Fitting a nanobody to an MbnP-like protein

An arginine, flanked by a leucine and a phenylalanine, sits on a strand at one side of this site. The target is a copper-binding MbnP-like domain-containing protein from Flavobacterium album, and the rest of the site includes a loop and a helix bearing leucines and lysines. Every structure and change in binding described here was computed, not measured.

Target sequence: MYLSGLCFYDKGKKVYEAPNSYYLLDINDTASLNRQLEIPEGLTYDEIRFLFGIDDTTNNEGIGSGDLDPSKGMYWAWQTGYINMKLEGATKSGKEFQFHLGGFLKPYSSFHELRFKTATRDLLEINIDIEKFVNSFSFRDIPMIMSPGEKAVLLSQKAALMFSLL

Starting nanobody, numbered sequentially along the chain like the target: QVKLQESGGGLVQPGESLTLSCAVSVRSSDDVIVGWYRQAPGKQREMVASILDKLKPKYLDSVKGRFTVSRDNTKNTVKLQMNSLKPEDTAIYYCNAKLFYGFYTDNYWGQGTQVTVSS

Structure prediction before any mutation:
């Protein structure tokens, strides 16, 4: 999944924006789950904001590098853009499911800005409760989402509920 | 069951402010999109503002910067602060709750509250 656009706010005003903050998180790659960011010394903030997903500006710039490299398997051809989240697997009964939640064009934008109140700290721990997402609905009904659309928007909103700040 | 109760409507002069309130009775507040919609006479109902958990609130372009939606999860209340009111803001304002249900949403509507801005 992608997190991007990490910003720091104090009393509703942006006080710092992390440069080139595009993070492809992969549960099978522990190093992807631990990121270091240099911030200005003495920075004080009371809120962090970031995107679940990749915004329309970045998508409109085309193919990126690093975490945005299409070889990472998170990009659709023909200007459909980045996939914000892939969740693939099978139920205990062997029924396969594939959720590729993407899209950046109105009305089917599947990226979302998240906002967390927090005191200034050296370690930001974001909990991603995947069980909360998968337990919130039955996979028997809809095993596949593979394109932008209303269902991708709905599922991306529901997936955004996985995030909490520890 | 979902129950919605609006309050705070009234008659005001242009440039004045109102606060609408919606008491939202749901089992979990982090699984529901709460929104304010309005319907002027002879017009279709339109979304004014919506809020879901920690996500950035959404607004109708014509009210952006004037209206602010906020949620108090401890009181199960969603408020719409309406500043710099204009005659074109005159409408019935409805609270809406969208609950996620599998791959669908269930929609619940309040009875509405009248907002009238003198011309």

At the outset, the binder's CDR2 loop ran along the strand, making backbone hydrogen bonds with the target's E113 and that arginine, R115. In CDR3, F100 lay against the helix, and F103 nestled among the target's F99, F137, I142 and L155. Each step mutated the best design so far, called the parent sequence. All mutations were in the binder.

After L52->V/D53->S, the predicted affinity for the target was lower. Both CDR2 residues had rested on the target's L161. The variant could not be placed reliably, but two shorter side chains may have left that leucine less well covered.

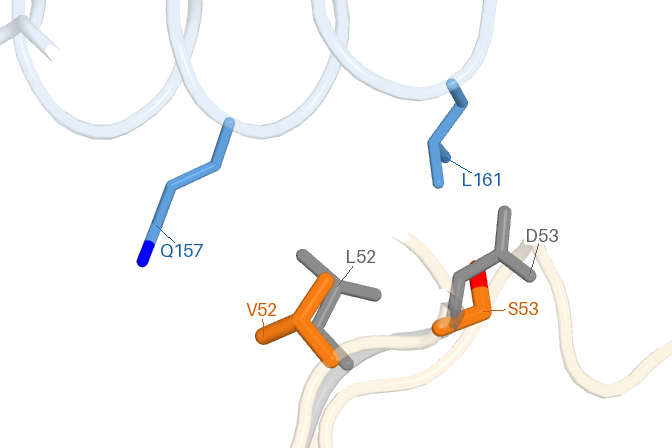
L52->V/D53->S overlaid on the parent's pose near Q157 and L161, with old side chains gray, new ones orange and target residues blue. Each close-up shows one of several predicted models, with close polar atoms joined by dashes; the description keeps to bonds found in a majority of the models.

Given T105->V, the variant was expected to fall short of the parent sequence. This CDR3 threonine had only grazed the target's L154, and valine replaced its hydroxyl with a methyl group. No dependable pose emerged, and so faint a contact does not explain the loss.

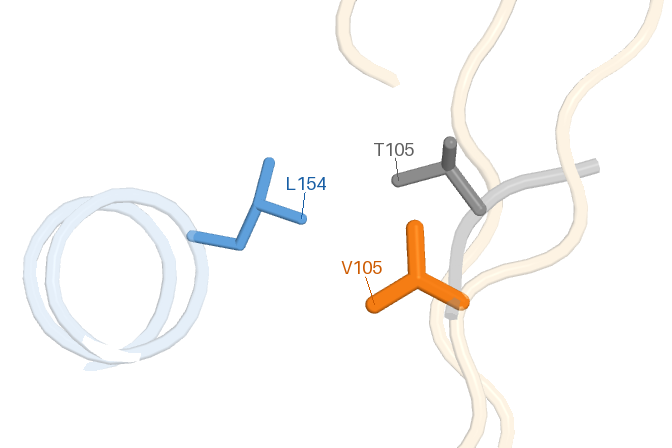
T105->V beside the target's L154.

The binder bearing L55->P/F100->L was predicted to stick less well than the parent sequence. L55 had touched the target's H112, L114 and A160, while F100 had covered L154, Q157 and K158. Proline lacks a backbone NH and could have disturbed CDR2's pairing with the strand, but the pose was uncertain and the two mutations could not be judged separately.

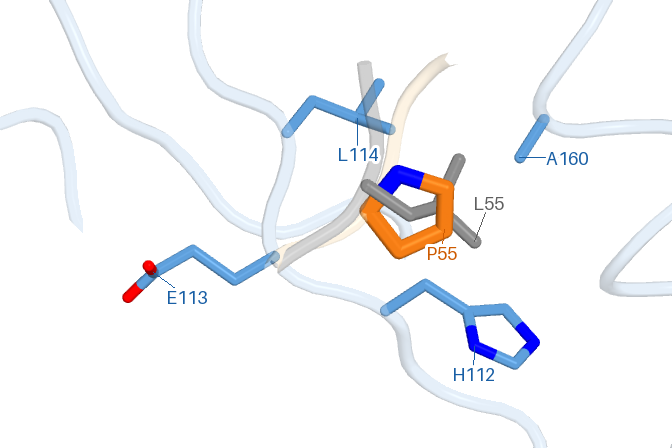
L55->P overlaid on the parent's pose near the target's H112, E113, L114 and A160.

When L55->H/K56->L was introduced, the modelled complex was tighter. H55 took over from the binder's K54 in pairing backbones with R115 and touching F116, and its side chain also hydrogen bonded to R115's backbone. L56 settled on the target's L114 and A160, where L55 had been, and the binder's P57 met R115. K54's bond to the target's F163 and K56's bond to E113 were lost.

In effect, CDR2 slid along by one residue. It kept a leucine on the hydrophobic patch while shedding a positive charge that had sat near R115, and either mutation may have contributed. This variant became the parent sequence.

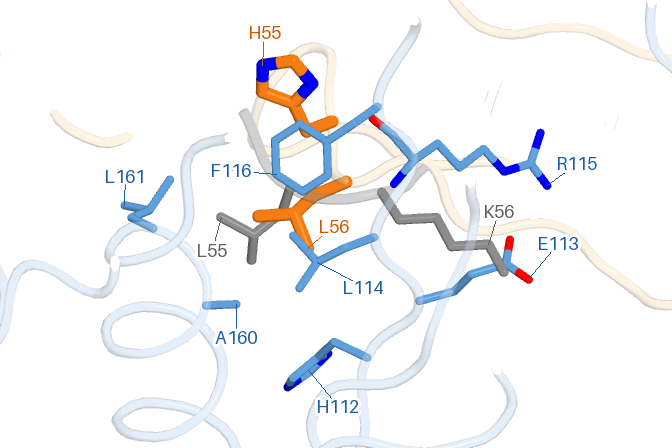
L55->H/K56->L near the target's L114, R115, F116 and A160, with the old binder overlaid on the new pose.

P57->Y/F103->D made predicted binding much weaker. P57 had leaned on R115, and F103 had been surrounded by the target's F137, I142, P143 and L155. The new arrangement was unresolved. A carboxylate would be costly to bury in so greasy a pocket, though losing the rigid proline might also have hurt.

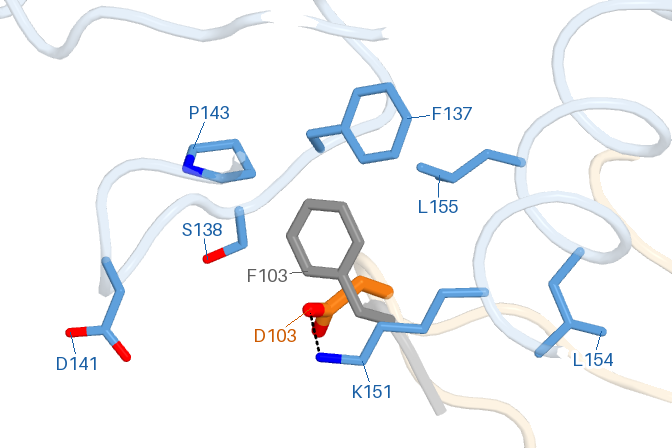
F103->D among target residues including F137, P143, K151 and L155.

For K58->R, the computed verdict on binding was much worse. The lysine, in CDR2, had only brushed the target's H112, and arginine kept its charge. With no trustworthy pose for the variant, the contacts left this large drop unexplained.

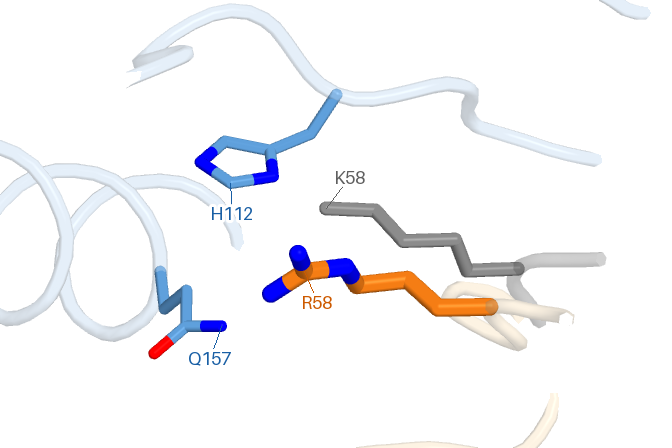
K58->R near the target's H112 and Q157.

After I33->N/L52->G, the predicted affinity was far lower. I33, in CDR1, had skimmed the target's Q157, and L52 had lain across Q157 and L161. The variant found no clear position. Stripping away two hydrophobic side chains plausibly removed support against the helix, and glycine may have loosened CDR2.

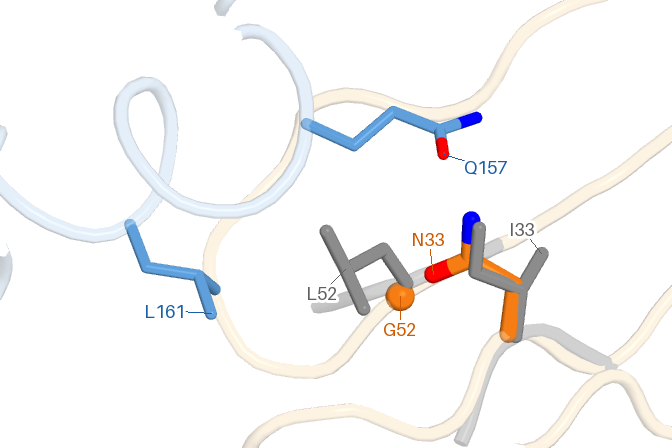
I33->N/L52->G overlaid on the parent's pose near the target's Q157 and L161.

Given G102->D, the variant was expected to surpass the parent sequence. The CDR3 glycine had made only glancing contact with the target's L154 and K158. Aspartate reached the target's loop and hydrogen bonded to both the backbone and the side chain of S138, while its own backbone bonded to K158. The binder's T105 also closed in on L154. A short carboxylate is a good acceptor for backbone NH and hydroxyl groups, which likely explains the gain. The mutation was carried forward.

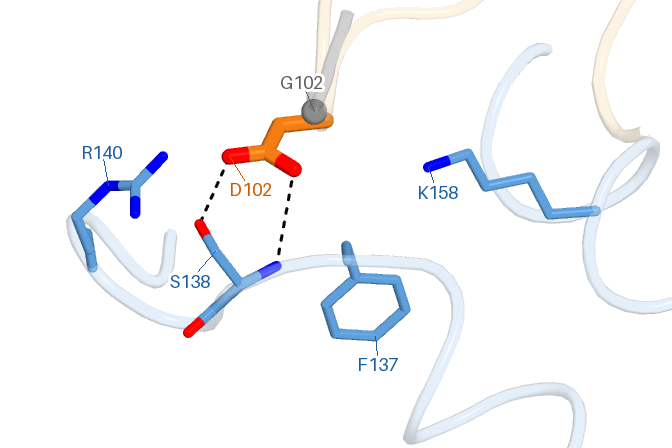
G102->D with the target's F137, S138, R140 and K158.

The binder bearing F100->L/T105->S was predicted to hold the target better than the parent sequence. L100 kept contact with L154 and K158 but let go of Q157, and S105 drew back from L154. Elsewhere, the binder's I33 came to rest on Q157 and its D31 on L161, while D102 lost its bond to K158 and F103 left the target's K151.

Smaller side chains in CDR3 may have let CDR1 approach the helix, though neither mutation was tested alone. Both entered the parent sequence, including the same F100->L that had fared poorly alongside L55->P.

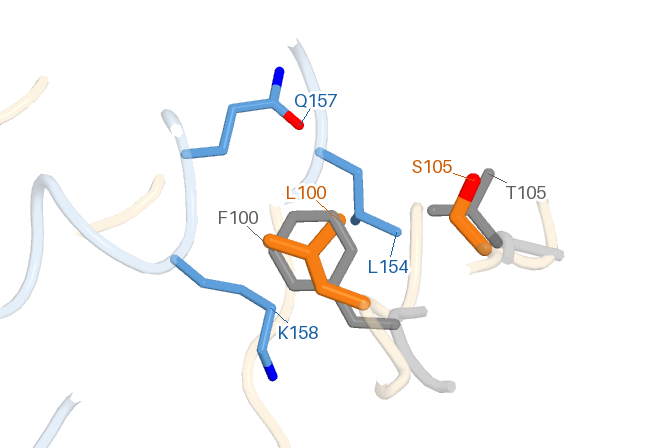
F100->L/T105->S against the target's L154, Q157 and K158.

When S105->D was introduced, the modelled complex was weaker. Like serine, aspartate hardly reached the target's L154, but now the binder's L100 lost its contact with that leucine too. A charge with no evident partner may have unsettled the neighboring packing.

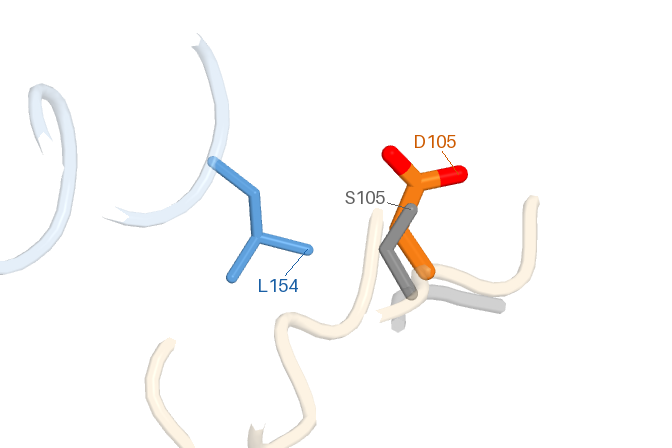
S105->D beside the target's L154.

L100->V/F103->V made predicted binding weaker. V100 still touched the target's L154 and K158, and the binder's S105 moved closer to L154. V103 kept P143 and L155 and picked up K151, but no longer reached F99, F137 or I142. An underfilled pocket seemed the likelier cause, although both mutations came together.

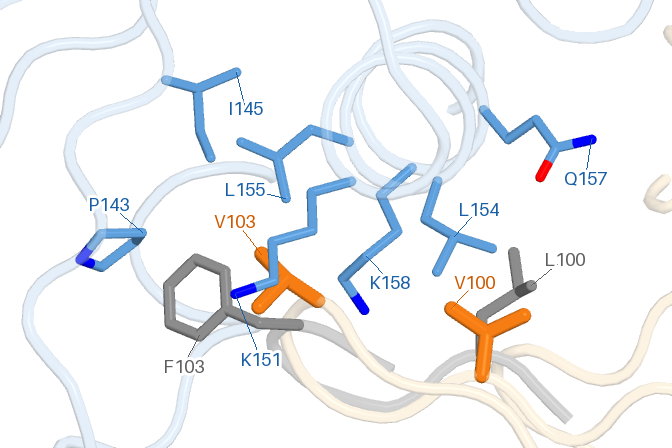
L100->V/F103->V near target residues including P143, K151, L154, L155 and K158.

With L52->F, computed binding worsened. Phenylalanine met the same target residues as leucine, Q157 and L161, but the binder's D31 came off L161 and its L100 came off K158. The larger ring apparently gained nothing and may have propped its neighbors away from the helix.

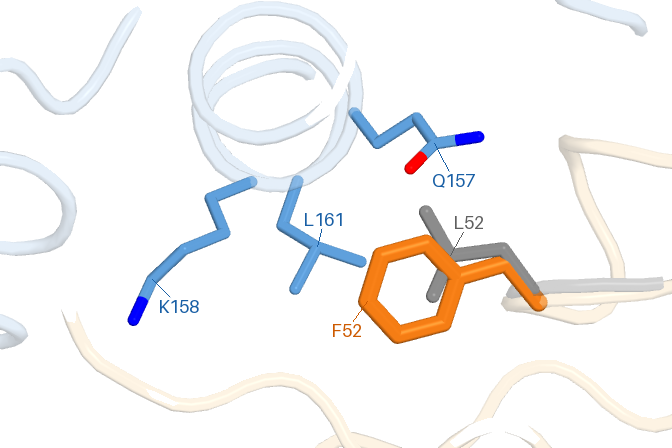
L52->F against the target's Q157, K158 and L161.

After I33->F/S105->D, the predicted affinity was much lower. I33 had fitted against the target's Q157, and S105 had been at the fringe of L154. The variant's pose was doubtful. S105->D alone had cost less on this same parent, which suggested that the bulky ring at 33 added to the damage.

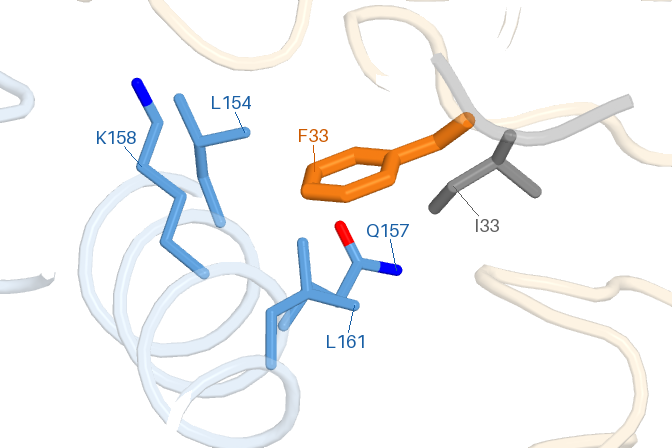
I33->F near the target's L154, Q157, K158 and L161.

Given D102->Y, the variant was expected to fall far short of the parent sequence. Tyrosine touched the target's F137 and L155 but gave up aspartate's hydrogen bonds to S138. The binder's F103 also lost F137, and L100 lost L154 and K158. The ring probably intruded on F103's pocket and displaced CDR3, on top of forfeiting the polar anchor.

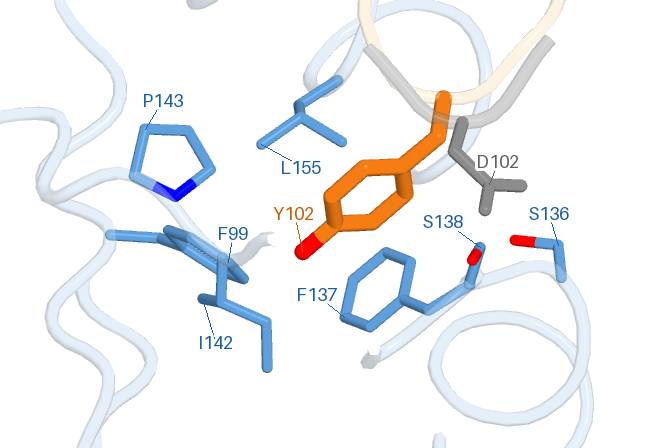
D102->Y among target residues including F137, S138, I142 and L155.

The binder bearing L100->K/F103->L was predicted to bind far worse than the parent sequence. L100 had lain on the target's L154 and K158, and F103 had filled the pocket from F99 to L155. No reliable placement was found. Lysine would bring a like charge beside K158 and leucine would fill less of the pocket, so either could have been responsible.

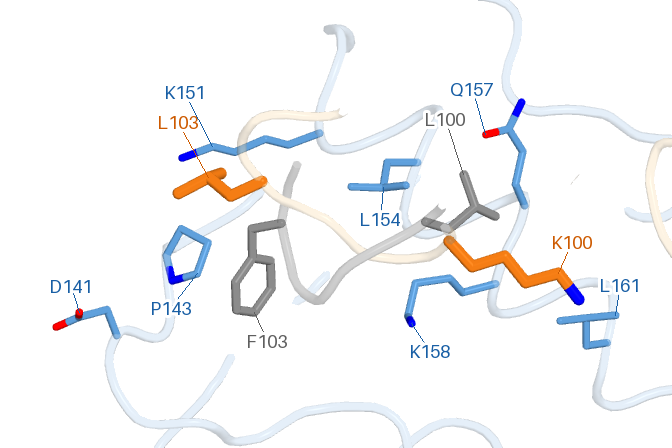
L100->K/F103->L overlaid on the parent's pose near target residues including P143, K151, L154 and K158.

The best design overall carried L55->H/K56->L/F100->L/G102->D/T105->S. It was predicted to bind far better than the starting nanobody, with a confidently modelled interface that included a salt bridge from its D31 to the target's K158.

Final sequence: QVKLQESGGGLVQPGESLTLSCAVSVRSSDDVIVGWYRQAPGKQREMVASILDKHLPKYLDSVKGRFTVSRDNTKNTVKLQMNSLKPEDTAIYYCNAKLLYDFYSDNYWGQGTQVTVSS

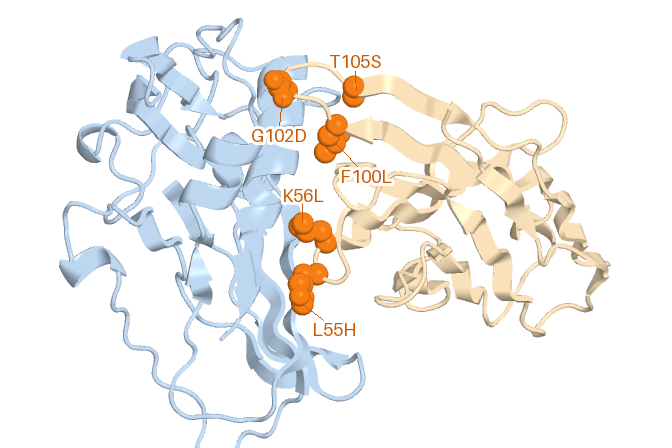
The final complex, with the target pale blue, the binder pale orange and side chains that differ from the start as orange spheres.

Along this target's strand, the predictions favor backbone pairing with R115, histidine at binder position 55 and leucine at 56 to cover L114 and A160. At its loop, they favor aspartate at 102 to hydrogen bond with S138, next to phenylalanine at 103 in the pocket formed by F99, F137, I142, P143 and L155. Against its helix, they favor medium aliphatic side chains, namely the binder's I33, L52 and L100, with D31 facing the target's K158 and a small, neutral serine at 105.

The predictions argue against aromatic rings at binder positions 52 and 102, and probably 33, as well as aspartate or valine at 105 and arginine at 58. Shrinking the side chain at 52 or 103, putting proline at 55 or placing lysine at 100 also looks unfavorable, although those changes were only tried alongside other mutations.